Biochemist: How does an antibody grip a surface where greasy side chains, charges and exposed loop backbone lie side by side? That is the problem on this molybdopterin oxidoreductase from Bacillota, possibly one domain of it.

The target is: MKELVCIICPRGCHLKISDNMNVSGNFCPRGAKYAIQELTDPKRTLTSTVKIDSKILRVCPVKSLYPIPKNKILEAMKFVNEIHLKAPIKIGEIVLKDLAGTGVPLVTTREIKE

The starting Fv is: VH: EVQLVQSGAEVKKPGASVKVSCKASGYTLTEFIFYWVRQAPGQGLEWIGEILLAIDKINFNEKFKSRATLTVDTSTSTAYLELSSLRSEDTAVYYCARPGLAGYWGQGTLVTVSS VL: DIQMTQSPSSLSASVGDRVTITCKASQNIRFALAWFQQKPGKAPKGLIYSASLKASGVPSRFSGSGSGTDFTLTISSLQPEDFATYYCQQYSSTPDTFGQGTKVEIK

Here is the predicted structure of the unmutated complex.
Amino acid sequence: MKELVCIICPRGCHLKISDNMNVSGNFCPRGAKYAIQELTDPKRTLTSTVKIDSKILRVCPVKSLYPIPKNKILEAMKFVNEIHLKAPIKIGEIVLKDLAGTGVPLVTTREIKE
Amino acid sequence: EVQLVQSGAEVKKPGASVKVSCKASGYTLTEFIFYWVRQAPGQGLEWIGEILLAIDKINFNEKFKSRATLTVDTSTSTAYLELSSLRSEDTAVYYCARPGLAGYWGQGTLVTVSS
Amino acid sequence: DIQMTQSPSSLSASVGDRVTITCKASQNIRFALAWFQQKPGKAPKGLIYSASLKASGVPSRFSGSGSGTDFTLTISSLQPEDFATYYCQQYSSTPDTFGQGTKVEIK
């Protein structure tokens, strides 16, 4: 038995998913679809560092703004490894608008002023 | 299945405003960028602006910044483009779109500005 | 703003031909480039993202390459349904910009 909170609407239904992928606790069919998708299409936040020209650091930490499909992580890292930033940068600055075709931005997690 | 369904064609006079809607139907993640593009008859594509829901940020092409407004109603999964002070050169098909592999374009909304 | 220049503006080709369309950015956009296909009266359809990643359902005859400032869309064996206008788009920096388009016509 696995449990999720549905995020499709403001109701916030508490979903229960059996080992047979049967979903309960959803108010509407979209909640059941959401639950199945979360369990069969796993997503992970990409976290990494990228090169930066600055006075104080040689790398800048970055993350995907939202989790991306797990099977896209290795492909995404190929593009992330090509990034080279220059200070100054702000925290939360968008480095890439569309990480490996996922539609998810890559953002900085630290300010680097110089 | 995710679809972007836009509002119907509009005919406007110069100086008026238009508000084009773009509804995501079915299962929709609100974590992605929505952007708007237009295409004048017989012309190429022109990027108008985008809204990044996750960080509440809106970016515009400077050409439209003073006349355009982008909003999203998350309760109805509907994005809106409002363009004011219309001119004849604003006659175009207006598209909403989502980027990436799950990205889709709306069917387009023809806005005609004539006197 | 980053200018995107496509070459050629139009071309005529026969079914089975290899077609190459180029897109040049006025400054380094790394790999933040997409290619779109548009048929008359239809919305654009995404083909390539991140310079080389094919969108789902895009036939294997389509491929994208390049990085930095010079990018190429290749159709290895043109099919009747490929006669359309093709656009590149950079999304590296705001505002996003499109190339002027390349119309691929029947010879």

Structural biologist: Any polar group it buries needs a partner to replace water. All structures and binding effects here are computed, not measured. Numbering is sequential along each chain; antibody residues carry VH or VL, and unlabelled residues are the target's.

Biochemist: If VH p.Ala102Tyr and VL p.Leu53Ser/p.Asp96Tyr were made, would binding suffer?

Structural biologist: VH Ala102 grazes Gly101, VL Leu53 rests against Glu75, Phe79 and Ala100, and VL Asp96 pairs with Lys97. Yes, predicted binding suffers. No reliable pose emerges; losing nonpolar contact or the salt bridge could be responsible.

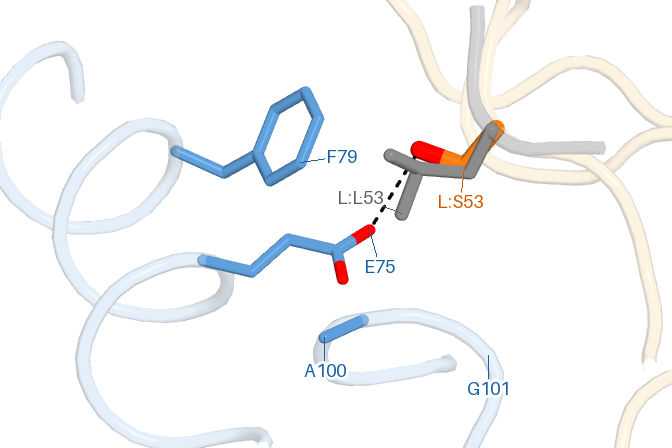
VL p.Leu53Ser, old side chain gray and new orange, with target Glu75, Phe79 and Ala100 in blue. Dashes in these pictures mark polar contacts in a single prediction; the text follows the consensus of the predictions, so the two can differ.

Biochemist: Before I order VL p.Phe31Tyr/p.Ser50Gln, does it hurt binding?

Structural biologist: Both original residues touch Phe79, and VL Phe31 also meets Glu82 and Leu96. Yes, binding is expected to weaken. The pose is too uncertain to show why.

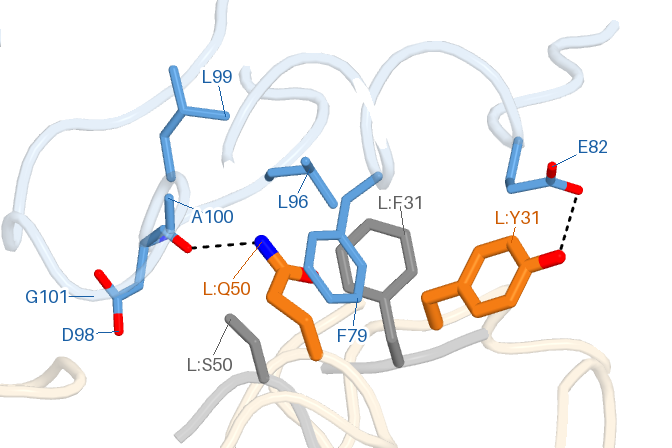
VL p.Phe31Tyr/p.Ser50Gln with target Phe79, Glu82 and Leu96.

Biochemist: Choose one label for VH p.Lys57Leu with VL p.Ala55Gly: beneficial, detrimental or neutral.

Structural biologist: Neither original residue holds a steady contact. Neutral, by prediction. VH Leu57 brushes Ile94, while VH Leu52 loses Ile94 and VH Ala54 loses Leu65. The start remains the running best.

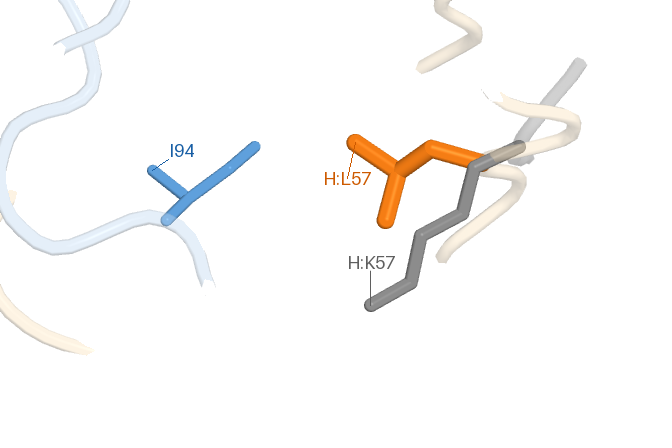
VH p.Lys57Leu with target Ile94.

Biochemist: Would binding suffer with VL p.Ser50Leu?

Structural biologist: This CDR-L2 serine lies against Phe79. Yes, modelled binding suffers, with no dependable pose. Leucine may fit poorly beside the nearby target backbone, to which its side chain cannot hydrogen-bond.

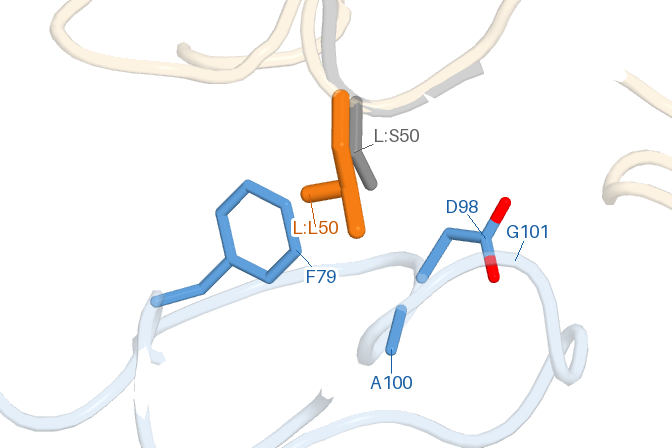
VL p.Ser50Leu laid onto the earlier pose, with target Phe79, Ala100 and Gly101.

Biochemist: Before VH p.Tyr27Ser/p.Phe32Glu goes on the order sheet, does it hurt?

Structural biologist: In CDR-H1, VH Tyr27 has no stable contact, while VH Phe32 covers Gly103 and Val104. Yes, predicted binding drops. The mutant has no trustworthy pose, but burying a carboxylate could be costly.

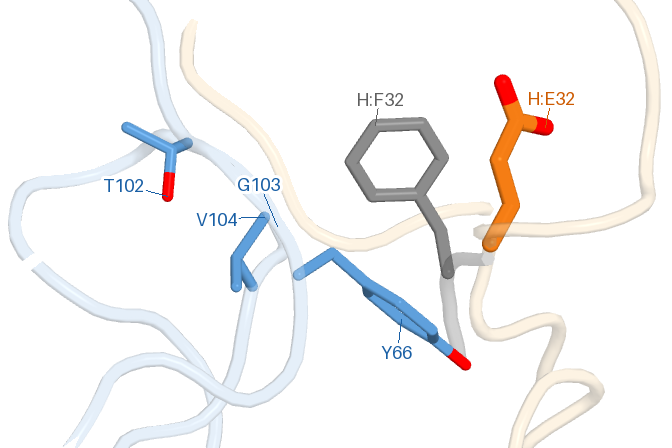
VH p.Phe32Glu with target Gly103 and Val104.

Biochemist: Which label fits VH p.Tyr27Arg with VL p.Ser50Gln?

Structural biologist: Of the originals, only the serine has a steady partner, Phe79. Neutral, as computed, so neither change stays. VL Gln50 keeps Phe79 and hydrogen-bonds to the Ala100 backbone, while contacts shift elsewhere. That tolerance casts suspicion on VL Tyr31 in the earlier pair.

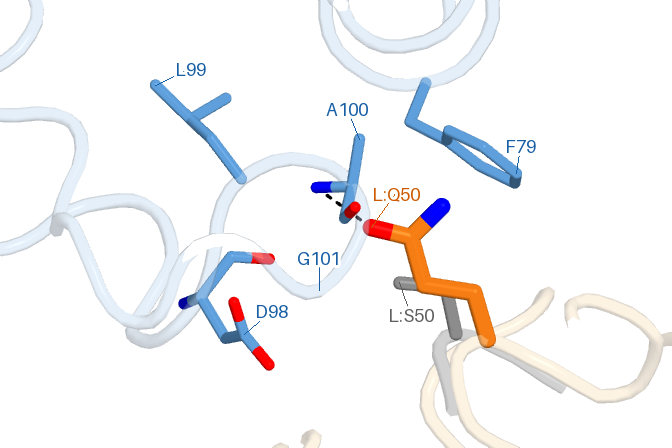
VL p.Ser50Gln with target Phe79 and Ala100.

Biochemist: If VH p.Phe32Leu were made alone, would binding suffer?

Structural biologist: That removes the ring over Gly103 and Val104. Yes, binding is predicted to suffer. No clear pose explains it, but hydrophobicity alone seems insufficient here.

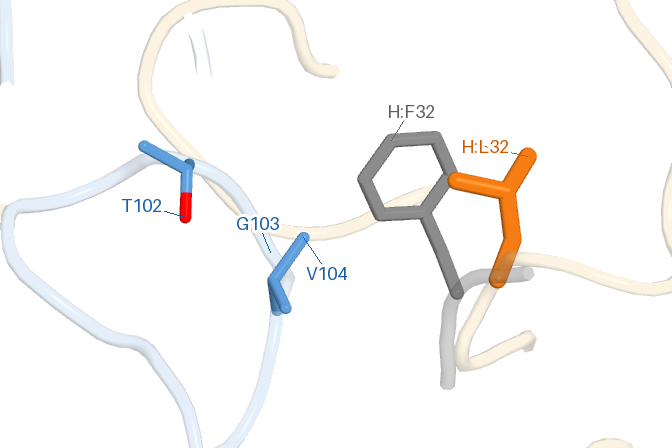
VH p.Phe32Leu with target Thr102, Gly103 and Val104.

Biochemist: Before I order VH p.Glu31Trp/p.Glu50Trp with VL p.Phe31Ile, is there a cost?

Structural biologist: VH Glu31 touches Tyr66, VH Glu50 forms a salt bridge with Lys97, and VL Phe31 meets Phe79, Glu82 and Leu96. Yes, expected binding falls, without a credible pose. Removing a Lys97 partner is one plausible cause among three changes.

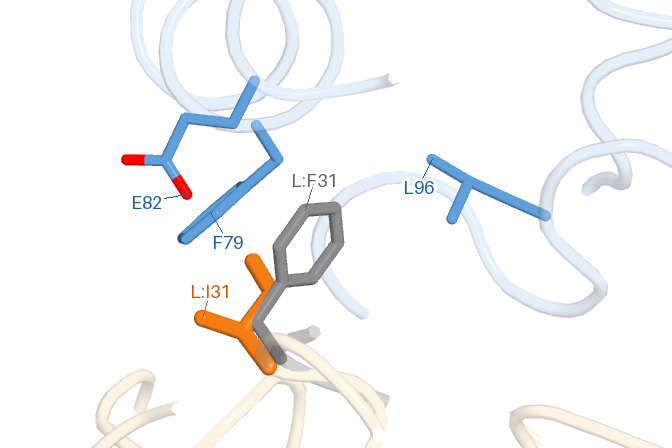
VL p.Phe31Ile with target Phe79, Glu82 and Leu96.

Biochemist: Is VH p.Gly100Arg beneficial, detrimental or neutral?

Structural biologist: This CDR-H3 glycine skims Asp98 and Gly101 through Gly103. Detrimental, in the prediction. Placement is uncertain, but there is probably no room for arginine so near the target loop.

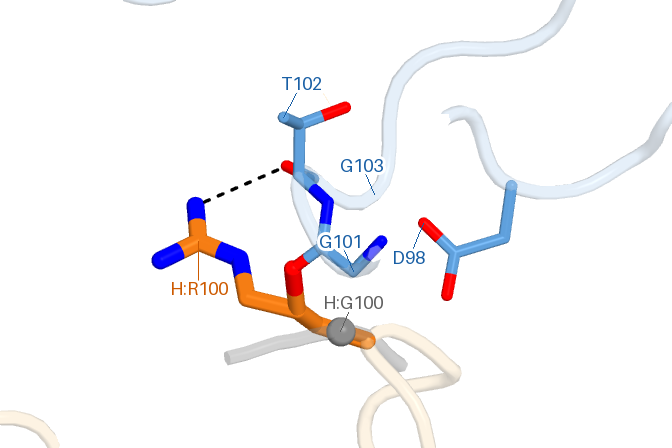
VH p.Gly100Arg with target Asp98, Gly101 and Gly103.

Biochemist: Would VH p.Ala54Tyr weaken binding?

Structural biologist: This CDR-H2 alanine nestles against Leu65 and Tyr66. Yes, computed binding weakens. With no settled pose, crowding by the ring is only an inference.

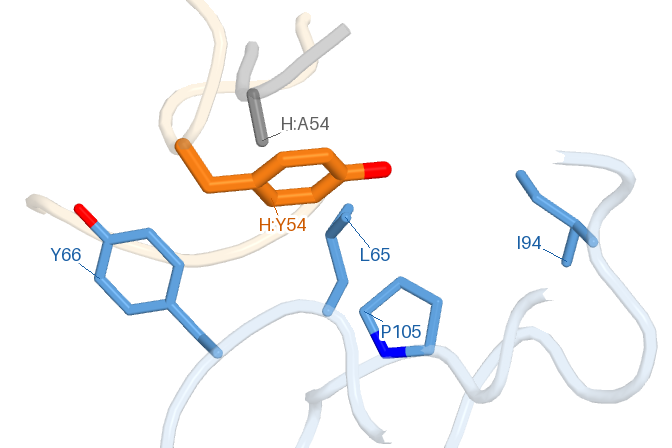
VH p.Ala54Tyr with target Leu65 and Tyr66.

Biochemist: Before I order VH p.Pro99Arg with VL p.Thr94Ser, does it hurt?

Structural biologist: The CDR-H3 proline grazes Asp98 and Gly103; the CDR-L3 threonine hardly reaches Lys97. No, predicted binding improves greatly, making this the running best. VH Arg99 lies against Asp98 and Lys97, and VL Ser94 hydrogen-bonds to Lys97. These gains may outweigh the like charges of arginine and lysine and a lost Leu65 contact, though neither change is isolated.

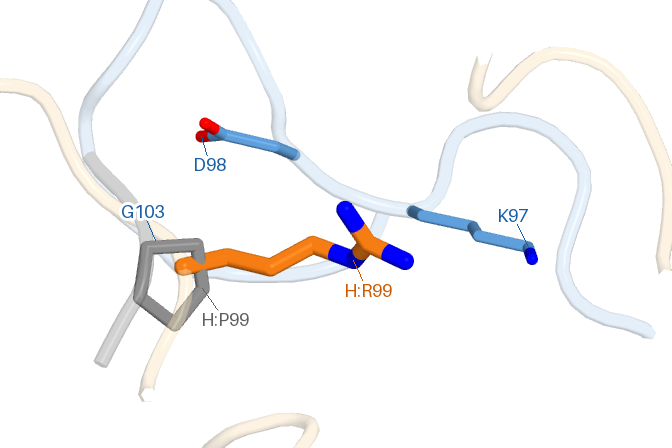
VH p.Pro99Arg with target Lys97 and Asp98.

Biochemist: On that background, choose a label for VH p.Glu31Gly/p.Arg99Trp with VL p.Arg30Phe.

Structural biologist: VH Glu31 touches Tyr66, VH Arg99 meets Lys97 and Asp98, and VL Arg30 brushes Glu82, Val95 and Leu96. Strongly detrimental, as modelled. VH Gly31 makes only glancing contacts, VH Trp99 keeps Lys97 but loses Asp98, and VL Phe30 meets His84. Among other shifts, VH Leu101 loses its backbone bond to Gly101, so the target loop may be less well held.

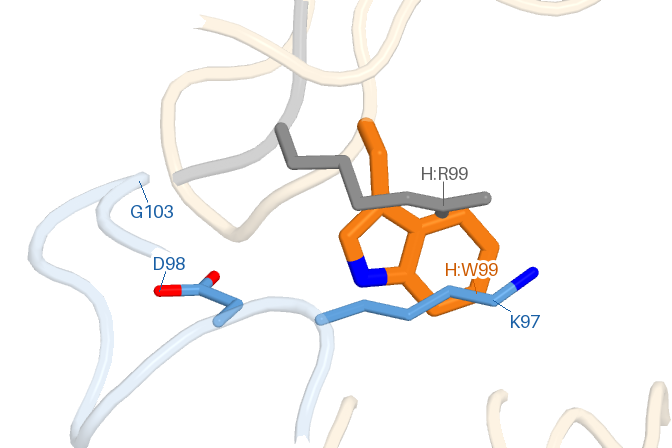
VH p.Arg99Trp with target Lys97 and Asp98.

Biochemist: If VL p.Phe31Ser were made, would binding suffer?

Structural biologist: This CDR-L1 ring contacts Phe79, Glu82 and Leu96. No, predicted binding actually improves, and the change stays. Serine keeps Phe79 and hydrogen-bonds to Glu82 through both backbone and side chain, while VL Arg30 settles against Glu82. A small donor apparently suits that carboxylate; tyrosine's hydroxyl probably sits too far out.

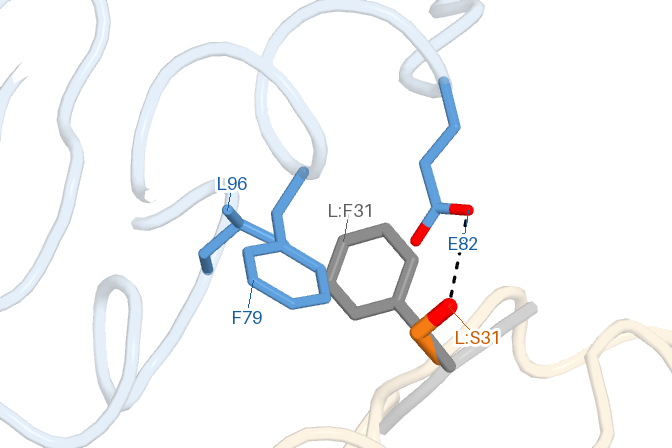
VL p.Phe31Ser with target Phe79, Glu82 and Leu96.

Biochemist: Before I add VL p.Ser50Thr to the order, does it hurt?

Structural biologist: The serine still touches Phe79. No, the prediction is essentially neutral, so serine stays. Threonine keeps that contact and bonds to the Gly101 backbone, perhaps only repaying the cost of displacing water.

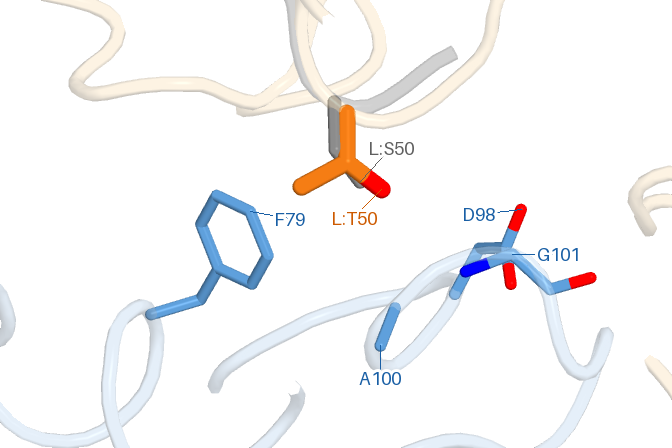
VL p.Ser50Thr with target Phe79 and Gly101.

Biochemist: Which label does VH p.Thr30Arg/p.Phe32Gln get?

Structural biologist: VH Thr30 grazes Tyr66, and VH Phe32 now rests on Gly103 alone. Neutral, by prediction, and not carried forward. Both replacements reproduce those contacts, suggesting the ring is dispensable in this background.

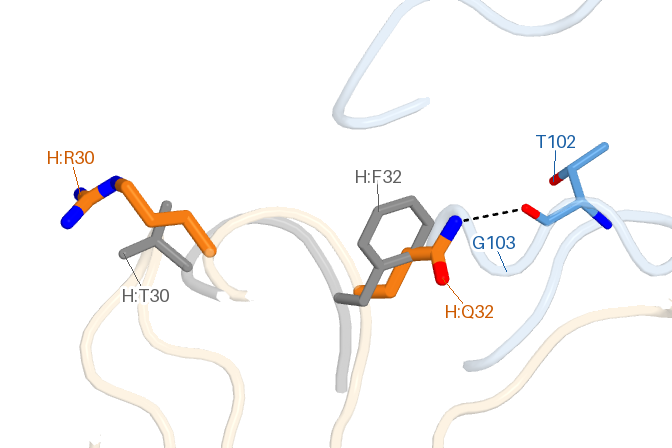
VH p.Thr30Arg/p.Phe32Gln with target Thr102 and Gly103.

Biochemist: Would binding suffer with VL p.Ala32Gln?

Structural biologist: This CDR-L1 alanine makes no lasting contact. No, modelled binding improves, and the change joins the running best. Glutamine reaches Leu96, probably filling space that alanine leaves empty.

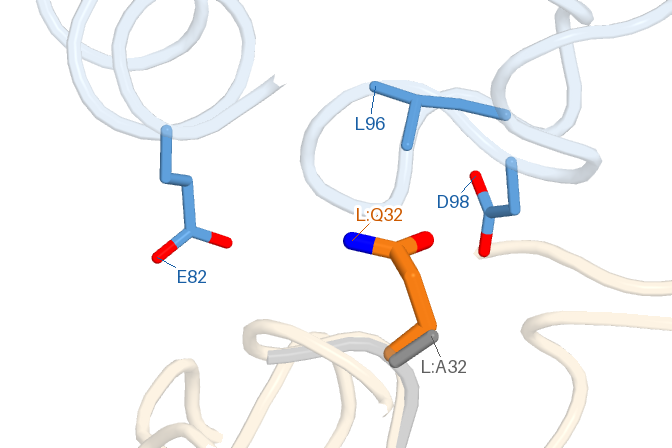
VL p.Ala32Gln with target Glu82, Leu96 and Asp98.

Biochemist: Before I order VH p.Phe32Ser with VL p.Arg30Tyr/p.Ser92Tyr, does it hurt?

Structural biologist: VH Phe32 touches Gly103; VL Arg30 now meets Glu82 and Ile83 and bonds to the Val95 backbone; VL Ser92 has no steady partner. No, it is predicted to help, and all three stay. VH Ser32 adds a hydrogen bond to the Gly103 backbone, VL Tyr30 keeps its packing but bonds to the His84 backbone instead, and VL Tyr92 covers Leu96. Framework VL Tyr49 gains Ala100 and Gly101, while some packing on Pro105 and Lys97 goes. The credit cannot be divided.

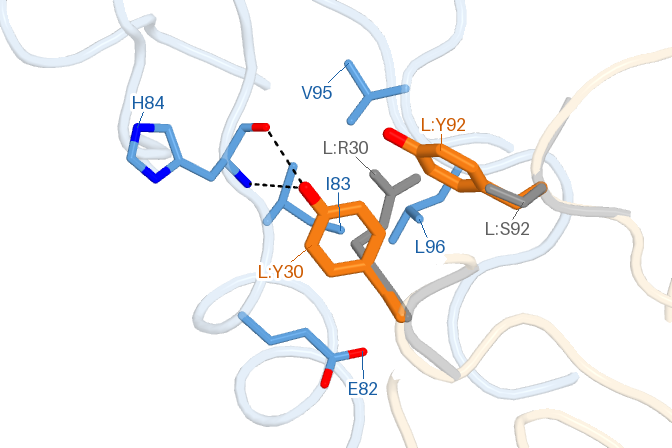
VL p.Arg30Tyr/p.Ser92Tyr with target Glu82, Ile83, His84 and Leu96.

Biochemist: Choose a label for VH p.Ala54Ile with VL p.Ser50Glu.

Structural biologist: The alanine touches Tyr66, the serine Phe79. Detrimental, as computed. Both contacts persist, and VL Glu50 bonds to the backbone of Ala100 and Gly101, but VH Ser32 loses its packing on Gly103. The contacts don't clearly explain the result; buried charge or crowding might.

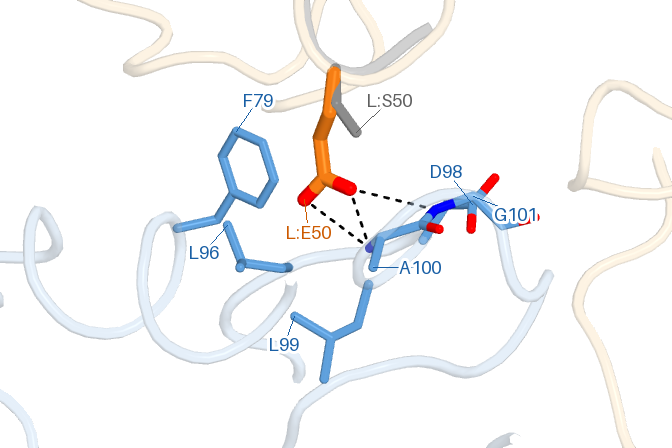
VL p.Ser50Glu with target Phe79, Ala100 and Gly101.

Biochemist: Which design is best overall?

Structural biologist: The one carrying VH p.Phe32Ser/p.Pro99Arg and VL p.Arg30Tyr/p.Phe31Ser/p.Ala32Gln/p.Ser92Tyr/p.Thr94Ser. Its predicted binding is far better than the start's, with a confidently modelled interface.

Its sequence is: VH: EVQLVQSGAEVKKPGASVKVSCKASGYTLTESIFYWVRQAPGQGLEWIGEILLAIDKINFNEKFKSRATLTVDTSTSTAYLELSSLRSEDTAVYYCARRGLAGYWGQGTLVTVSS VL: DIQMTQSPSSLSASVGDRVTITCKASQNIYSQLAWFQQKPGKAPKGLIYSASLKASGVPSRFSGSGSGTDFTLTISSLQPEDFATYYCQQYYSSPDTFGQGTKVEIK

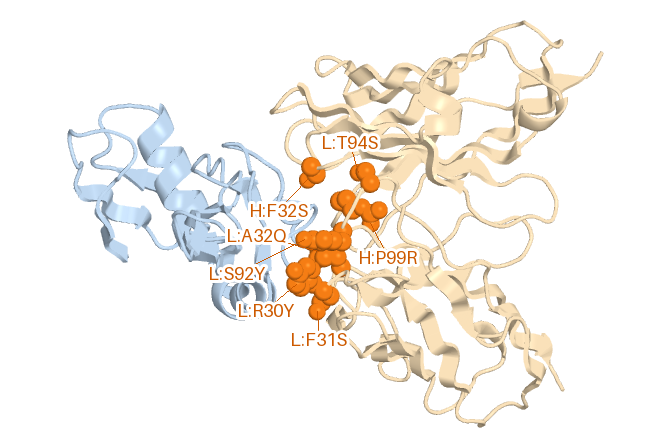
The final complex, target pale blue and binder pale orange, with side chains that differ from the start as orange spheres.

Biochemist: So what does this target want?

Structural biologist: The predictions favor surrounding Lys97 with acids and a hydroxyl, from VH Glu50, VL Asp96 and VL Ser94, while VH Arg99 and the VH Gly100 backbone meet Asp98. They favor small hydrogen-bonding residues, VL Ser31 at Glu82 and, less certainly, VH Ser32 at Gly103. Larger side chains supply the packing: VL Gln32 and VL Tyr92 on Leu96, VL Tyr30 on Glu82 and Ile83, and VL Leu53 on Phe79.

They disfavor bulk at VH positions 54 and 100, and leucine at VH 32 or VL 50. Mutants that remove an acidic partner of Lys97 or put glutamate at VH 32 or VL 50 also fare worse, though always alongside other changes. At VL 50, extra hydrogen bonds bring no predicted gain, so serine is enough.